# A Minibinder for a Putative Phosphotransferase IIB Component

The target is a putative cellobiose-specific phosphotransferase enzyme IIB component from the Terrabacteria group, possibly one domain of the full protein.

Target sequence: MKKITLLCAAGMSTSMLVKAMQKAAADENFECEIAAFPTSEAKEKAAGSDVILLGPQVRFQKGKIAELLPGIPVEAIDMRMYGRMDGAGVLKFAREKMNA

Starting minibinder, 94 residues: SEEEEEEDALFEEHLRELVEELKGELSPEILRVLIRFIREAHKKGNAGKLSDEQARILRRVLKKASKKEREIVKEIIRVFFGEKSVKEVFAELQ

The target's site combines helices bearing Met16, Arg59, Phe60, Lys64, Met79, Arg80, Tyr82, Gly83 and Arg84 with loops bearing Met12, Pro56, Gln57 and Met85. It thus mixes nonpolar surface with positive charge.

All structures and effects on binding described here are computational predictions, not measurements. Mutations are in the binder, and each mutant is built from and compared with the reference, the best design so far.

## 1. Leucine 10 to methionine

Leu10, in the binder's first helix, rests against target Phe60. Changing it to methionine is predicted to be strongly deleterious, and no reliable complex emerges. Branched leucine may fit the ring better than a flexible chain does, though this hardly explains so large a loss.

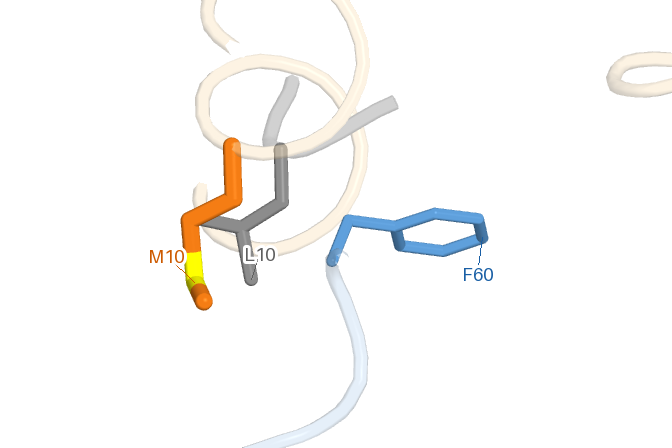
Leucine 10 to methionine beside Phe60, with the old side chain gray, the new one orange and the target blue. Only one of the repeated predictions is pictured each time, with dashes for its possible hydrogen bonds; the description keeps to bonds found in a majority of the models.

## 2. Glutamate 17 to leucine and glutamate 25 to tyrosine

Binder Glu17, in helix 1, grazes target Arg59, while the loop residue Glu25 forms a salt bridge with target Arg80. Substituting leucine and tyrosine, respectively, is predicted to weaken binding severely. The binder's placement becomes uncertain. Removing negative charge opposite the arginines is a plausible cause, but the mutations cannot be judged separately.

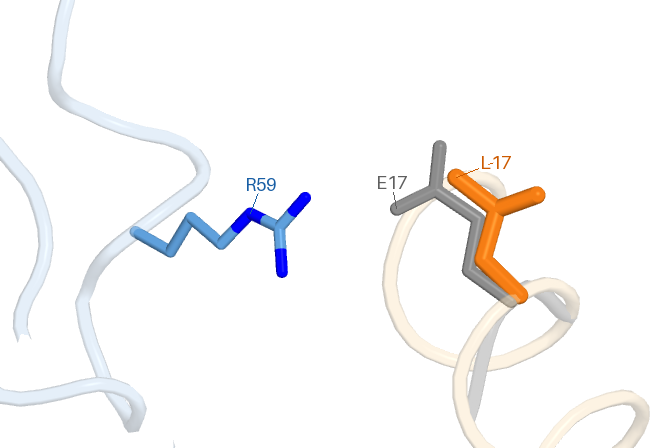
Glutamate 17 to leucine near target Arg59, overlaid on the reference pose.

## 3. Glutamate 17 to aspartate

Aspartate keeps the charge of binder Glu17 but shortens the side chain that brushes target Arg59. The mutant is predicted to bind far worse, with no dependable pose. Charge alone seems insufficient: reach may matter, as may aspartate's poorer suitability for helices.

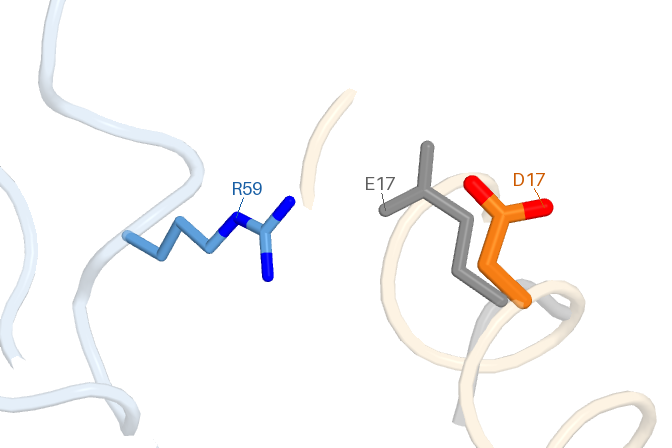
Glutamate 17 to aspartate near target Arg59, superimposed on the reference pose.

## 4. Leucine 10 to tyrosine

Here binder Leu10, lying against target Phe60, becomes aromatic. The mutation is expected to reduce affinity. Tyr10 still packs on Phe60, so the contacts do not explain the decline. Together with the methionine result, it suggests a preference for leucine's shape.

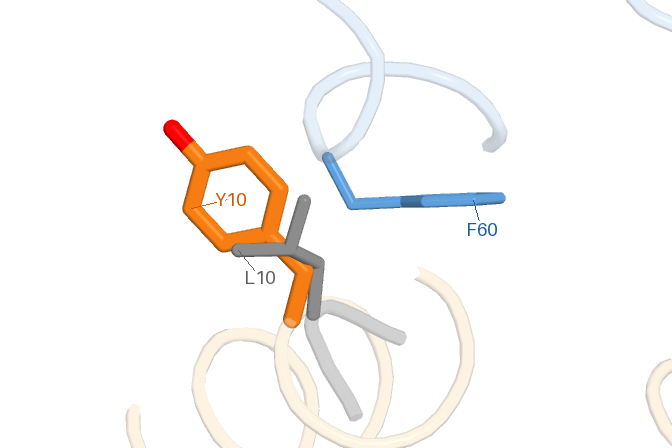
Leucine 10 to tyrosine beside target Phe60.

## 5. Glutamate 7 to valine and phenylalanine 80 to asparagine

In helix 1, binder Glu7 touches target Phe60 and pairs with Lys64. In helix 4, binder Phe80 lies against target Gln57 and Met79. Introducing valine and asparagine is predicted to diminish binding sharply, leaving no credible arrangement of the chains. The lost charge, the lost ring or both could be responsible.

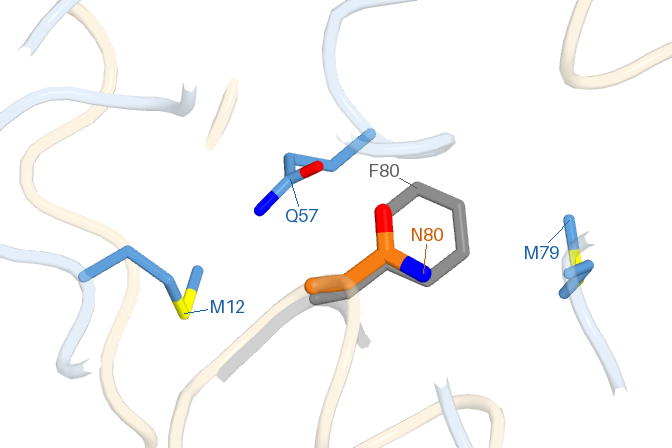
Phenylalanine 80 to asparagine near target Met12, Gln57 and Met79, overlaid on the reference pose.

## 6. Asparagine 46 to glycine

Asn46 sits in a binder loop without lasting contact with the target. Replacing it with glycine is predicted to be beneficial, and this mutant becomes the reference. Gly46 makes no stable contact either. The gain is presumably indirect, perhaps because glycine allows backbone angles that ease the loop's turn.

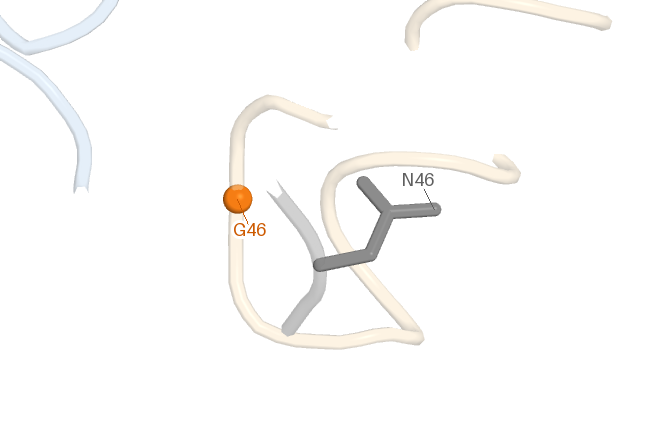
Asparagine 46 to glycine, with the old binder laid onto the new pose and no target residue near enough to draw.

## 7. Valine 79 to alanine

Binder Val79, in helix 4, nestles against target Pro56, Met79 and Tyr82. Trimming it to alanine is predicted to be neutral, so the reference stands. Ala79 retains only Tyr82, but binder Phe80 now reaches Pro56, which may compensate for the smaller side chain.

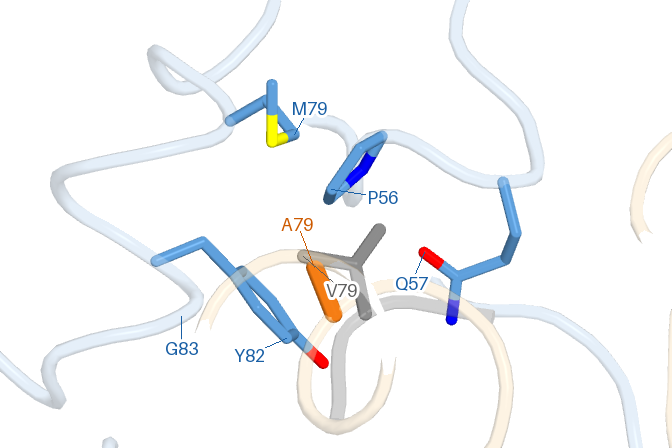
Valine 79 to alanine among target Pro56, Gln57, Met79, Tyr82 and Gly83.

## 8. Glutamate 83 to tyrosine

Glu83, in the binder's fifth helix, leans on target Met16. With tyrosine here, the design is predicted to bind much worse. Tyr83 finds no steady partner, and binder Glu75 stops packing on target Gly83 and Arg84, although binder Glu21 gains a salt bridge to target Arg59. The bulky ring may shift this end of the interface.

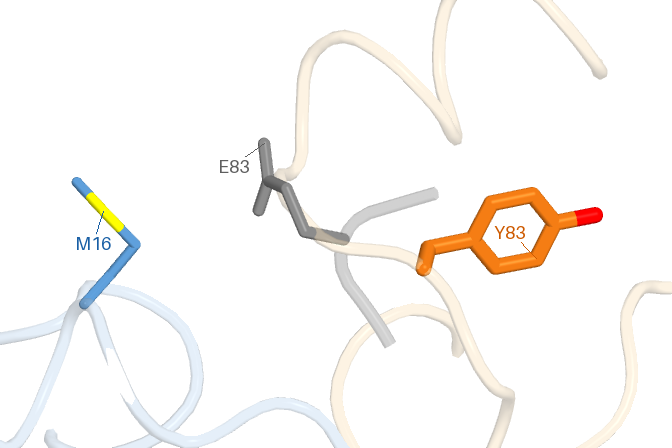
Glutamate 83 to tyrosine near target Met16.

## 9. Glutamate 7 to leucine and histidine 14 to tyrosine

Binder Glu7 contacts target Phe60 and Lys64. Farther along helix 1, His14 packs on target Arg59 and Phe60 and hydrogen-bonds to the latter's backbone. Exchanging them for leucine and tyrosine is expected to reduce affinity greatly. No trustworthy pose remains. Leucine cannot form the salt bridge and tyrosine may crowd the backbone, but this pair cannot distinguish those explanations.

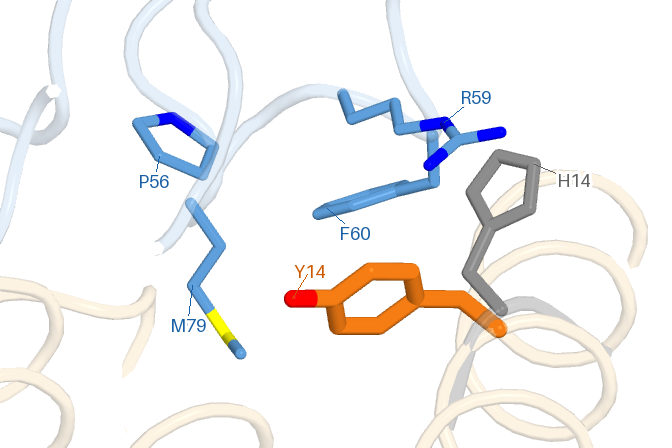
Histidine 14 to tyrosine near target Pro56, Arg59, Phe60 and Met79, superimposed on the reference pose.

## 10. Glutamate 25 to asparagine

In the current reference, binder Glu25 only skims target Arg80. Mutation to asparagine is predicted to weaken binding. The shorter, uncharged side chain has no consistent target contact, suggesting that even a loosely held carboxylate is useful near this arginine.

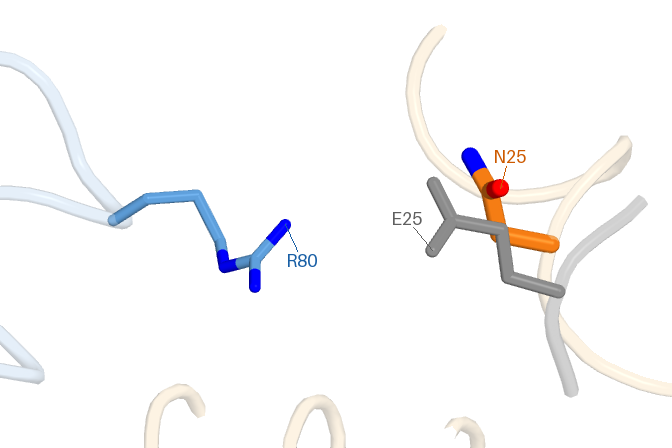
Glutamate 25 to asparagine near target Arg80.

## 11. Glutamate 7 to leucine

Binder Glu7, which lies on target Phe60 and pairs with Lys64, now changes to leucine alone. The effect is predicted to be highly deleterious, and the complex is again poorly defined. Nonpolar packing apparently cannot replace the charge pair. This mutation could by itself account for mutant 9, leaving the effect of Tyr14 unknown.

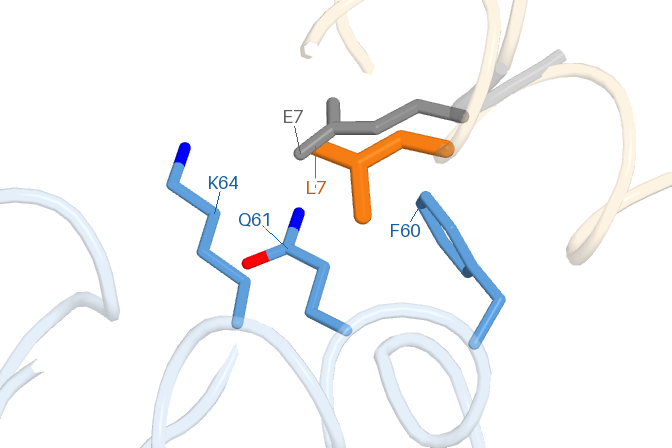
Glutamate 7 to leucine near target Phe60, Gln61 and Lys64, overlaid on the reference pose.

## 12. Glutamate 75 to isoleucine

Binder Glu75, in helix 4, forms salt bridges with target Arg80 and Arg84 and packs against both and against Gly83. Isoleucine at this position is predicted to strengthen binding, and the mutant, which retains Gly46, becomes the reference.

Ile75 keeps that packing and adds target Met79, which binder Val79 leaves as it gains target Gln57. Binder Glu21 pairs with target Arg80, and binder Ala47 meets target Ala10. Isoleucine probably suits the methionine and the arginines' hydrocarbon stems, while other acids satisfy Arg80's charge.

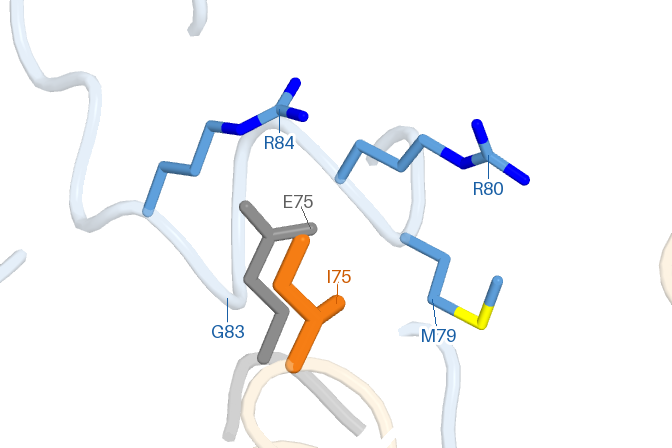
Glutamate 75 to isoleucine among target Met79, Arg80, Gly83 and Arg84.

## 13. Phenylalanine 11 to leucine and phenylalanine 80 to valine

Binder Phe11, in helix 1, packs on target Phe60, and binder Phe80 on target Gln57. Reducing them to leucine and valine is predicted to diminish binding substantially. Leu11 still meets Phe60, joined by Leu10, but Val80 merely grazes target Met12. Binder Glu17 and Glu21 lose their salt bridges, and Ala47 leaves target Ala10. Either ring, or both, may help seat the binder.

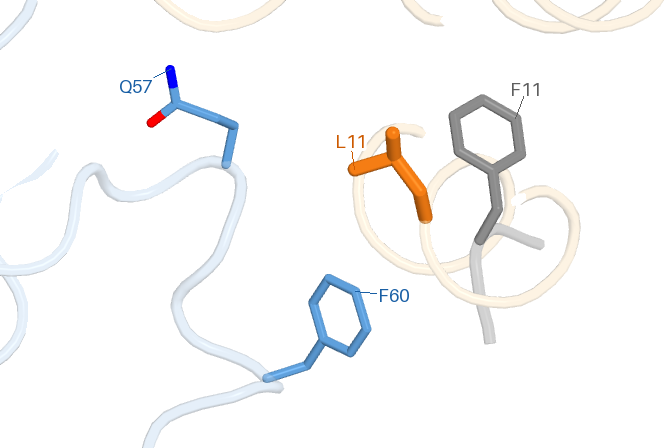
Phenylalanine 11 to leucine near target Gln57 and Phe60, with the old binder laid onto the new pose.

## 14. Valine 79 to alanine and glutamate 83 to glutamine

Binder Val79 now touches target Pro56, Gln57 and Tyr82, while binder Glu83 has no persistent contact. Changing them to alanine and glutamine is expected to enhance affinity, and both mutations pass into the new reference.

Ala79 makes a backbone hydrogen bond to target Gln57, and Gln83 packs on target Met16. Binder His14 gains packing on target Phe60 and binder Phe80 on Pro56, while Ile75 leaves target Met79. Alanine may permit a closer approach, and uncharged glutamine may suit methionine. Alanine alone was predicted to be neutral in an earlier reference, so neither mutation can take sole credit.

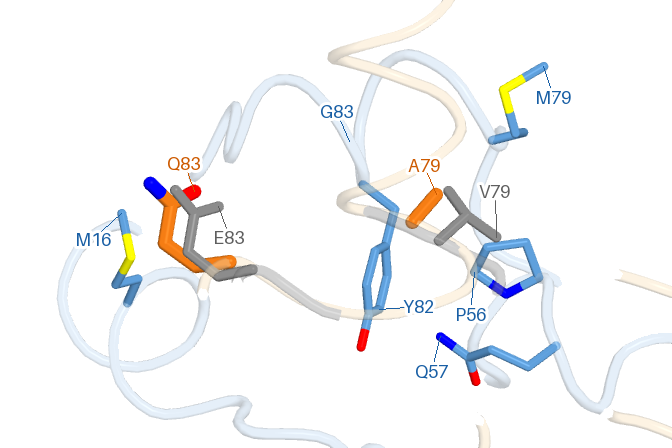
Valine 79 to alanine and glutamate 83 to glutamine, with target Met16, Pro56, Gln57, Met79, Tyr82 and Gly83.

## 15. Phenylalanine 11 to glycine

Glycine removes the ring that binder Phe11 sets against target Phe60. This mutant is predicted to bind worse. Gly11 scarcely reaches Phe60, and binder His14 and Gln83 lose their packing on Phe60 and Met16, respectively. Binder Leu10 and Leu22 gain target Phe60 and Met79, but binder Glu21 approaches the like-charged target Asp78. Lost aromatic packing and a less stable helix are both plausible causes.

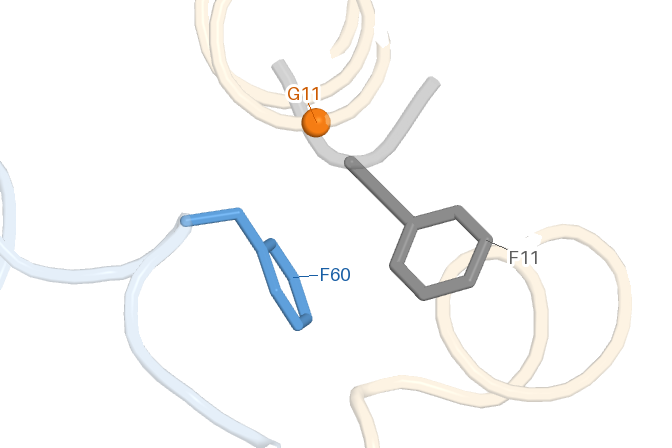
Phenylalanine 11 to glycine beside target Phe60.

## 16. Glutamate 25 to tryptophan and phenylalanine 80 to asparagine

In this reference, binder Glu25 pairs with target Arg80, and binder Phe80 covers target Pro56 and Gln57. Tryptophan and asparagine in their places are predicted to weaken binding drastically. The chains find no convincing pose. Loss of the salt bridge, the packing or both may be to blame.

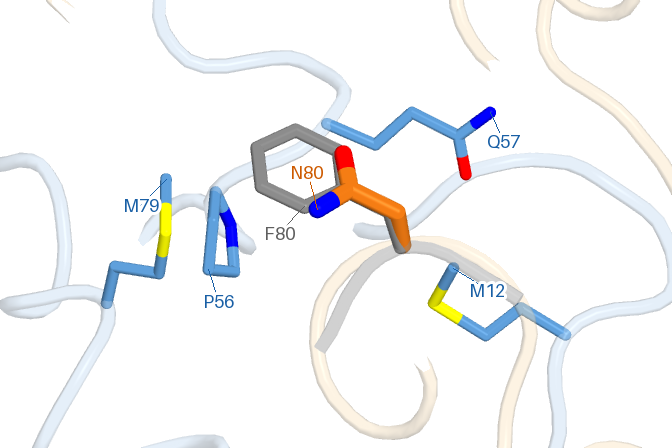
Phenylalanine 80 to asparagine near target Met12, Pro56, Gln57 and Met79.

## What the target asks of a binder

The best design is mutant 14, carrying Gly46, Ile75, Ala79 and Gln83. Its interface is modelled with confidence, and it is predicted to bind far better than the starting design.

Final sequence: SEEEEEEDALFEEHLRELVEELKGELSPEILRVLIRFIREAHKKGGAGKLSDEQARILRRVLKKASKKEREIVKIIIRAFFGQKSVKEVFAELQ

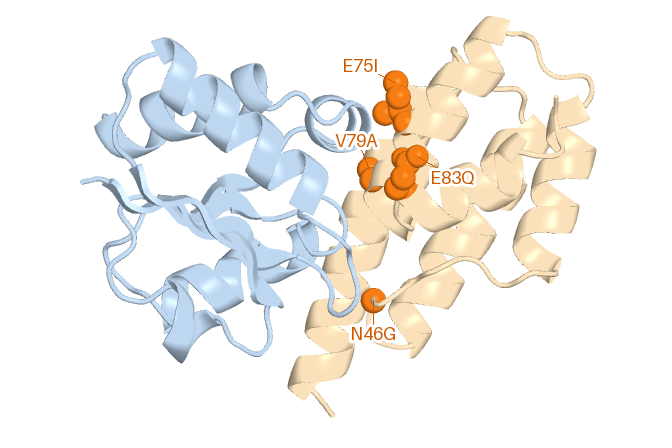
The final complex, with the target pale blue, the binder pale orange and side chains that differ from the start as orange spheres.

The predictions favor surrounding target Phe60 with binder Phe11, His14, His42 and the stem of Glu7, and keeping leucine at nearby position 10. They also favor long acidic side chains on the binder: Glu3 and Glu7 for target Lys64, Glu17 for Arg59, and Glu21 and Glu25 for Arg80.

In helix 4, the preferred chemistry is largely nonpolar, with Ile75 against target Arg80, Gly83 and Arg84, and Ile76 against target Met79. Binder Arg78 hydrogen-bonds to the Gly83 backbone. A small residue at binder position 79 works alongside Gln83, which rests on target Met16, and glycine suits loop position 46. Binder Phe80 appears worth keeping over Pro56 and Gln57, although it is never mutated alone.

The predictions argue against removing the binder's charge at 7 or 25, shortening Glu17, stripping the ring from 11, or placing tyrosine at 83 and tyrosine or methionine at 10.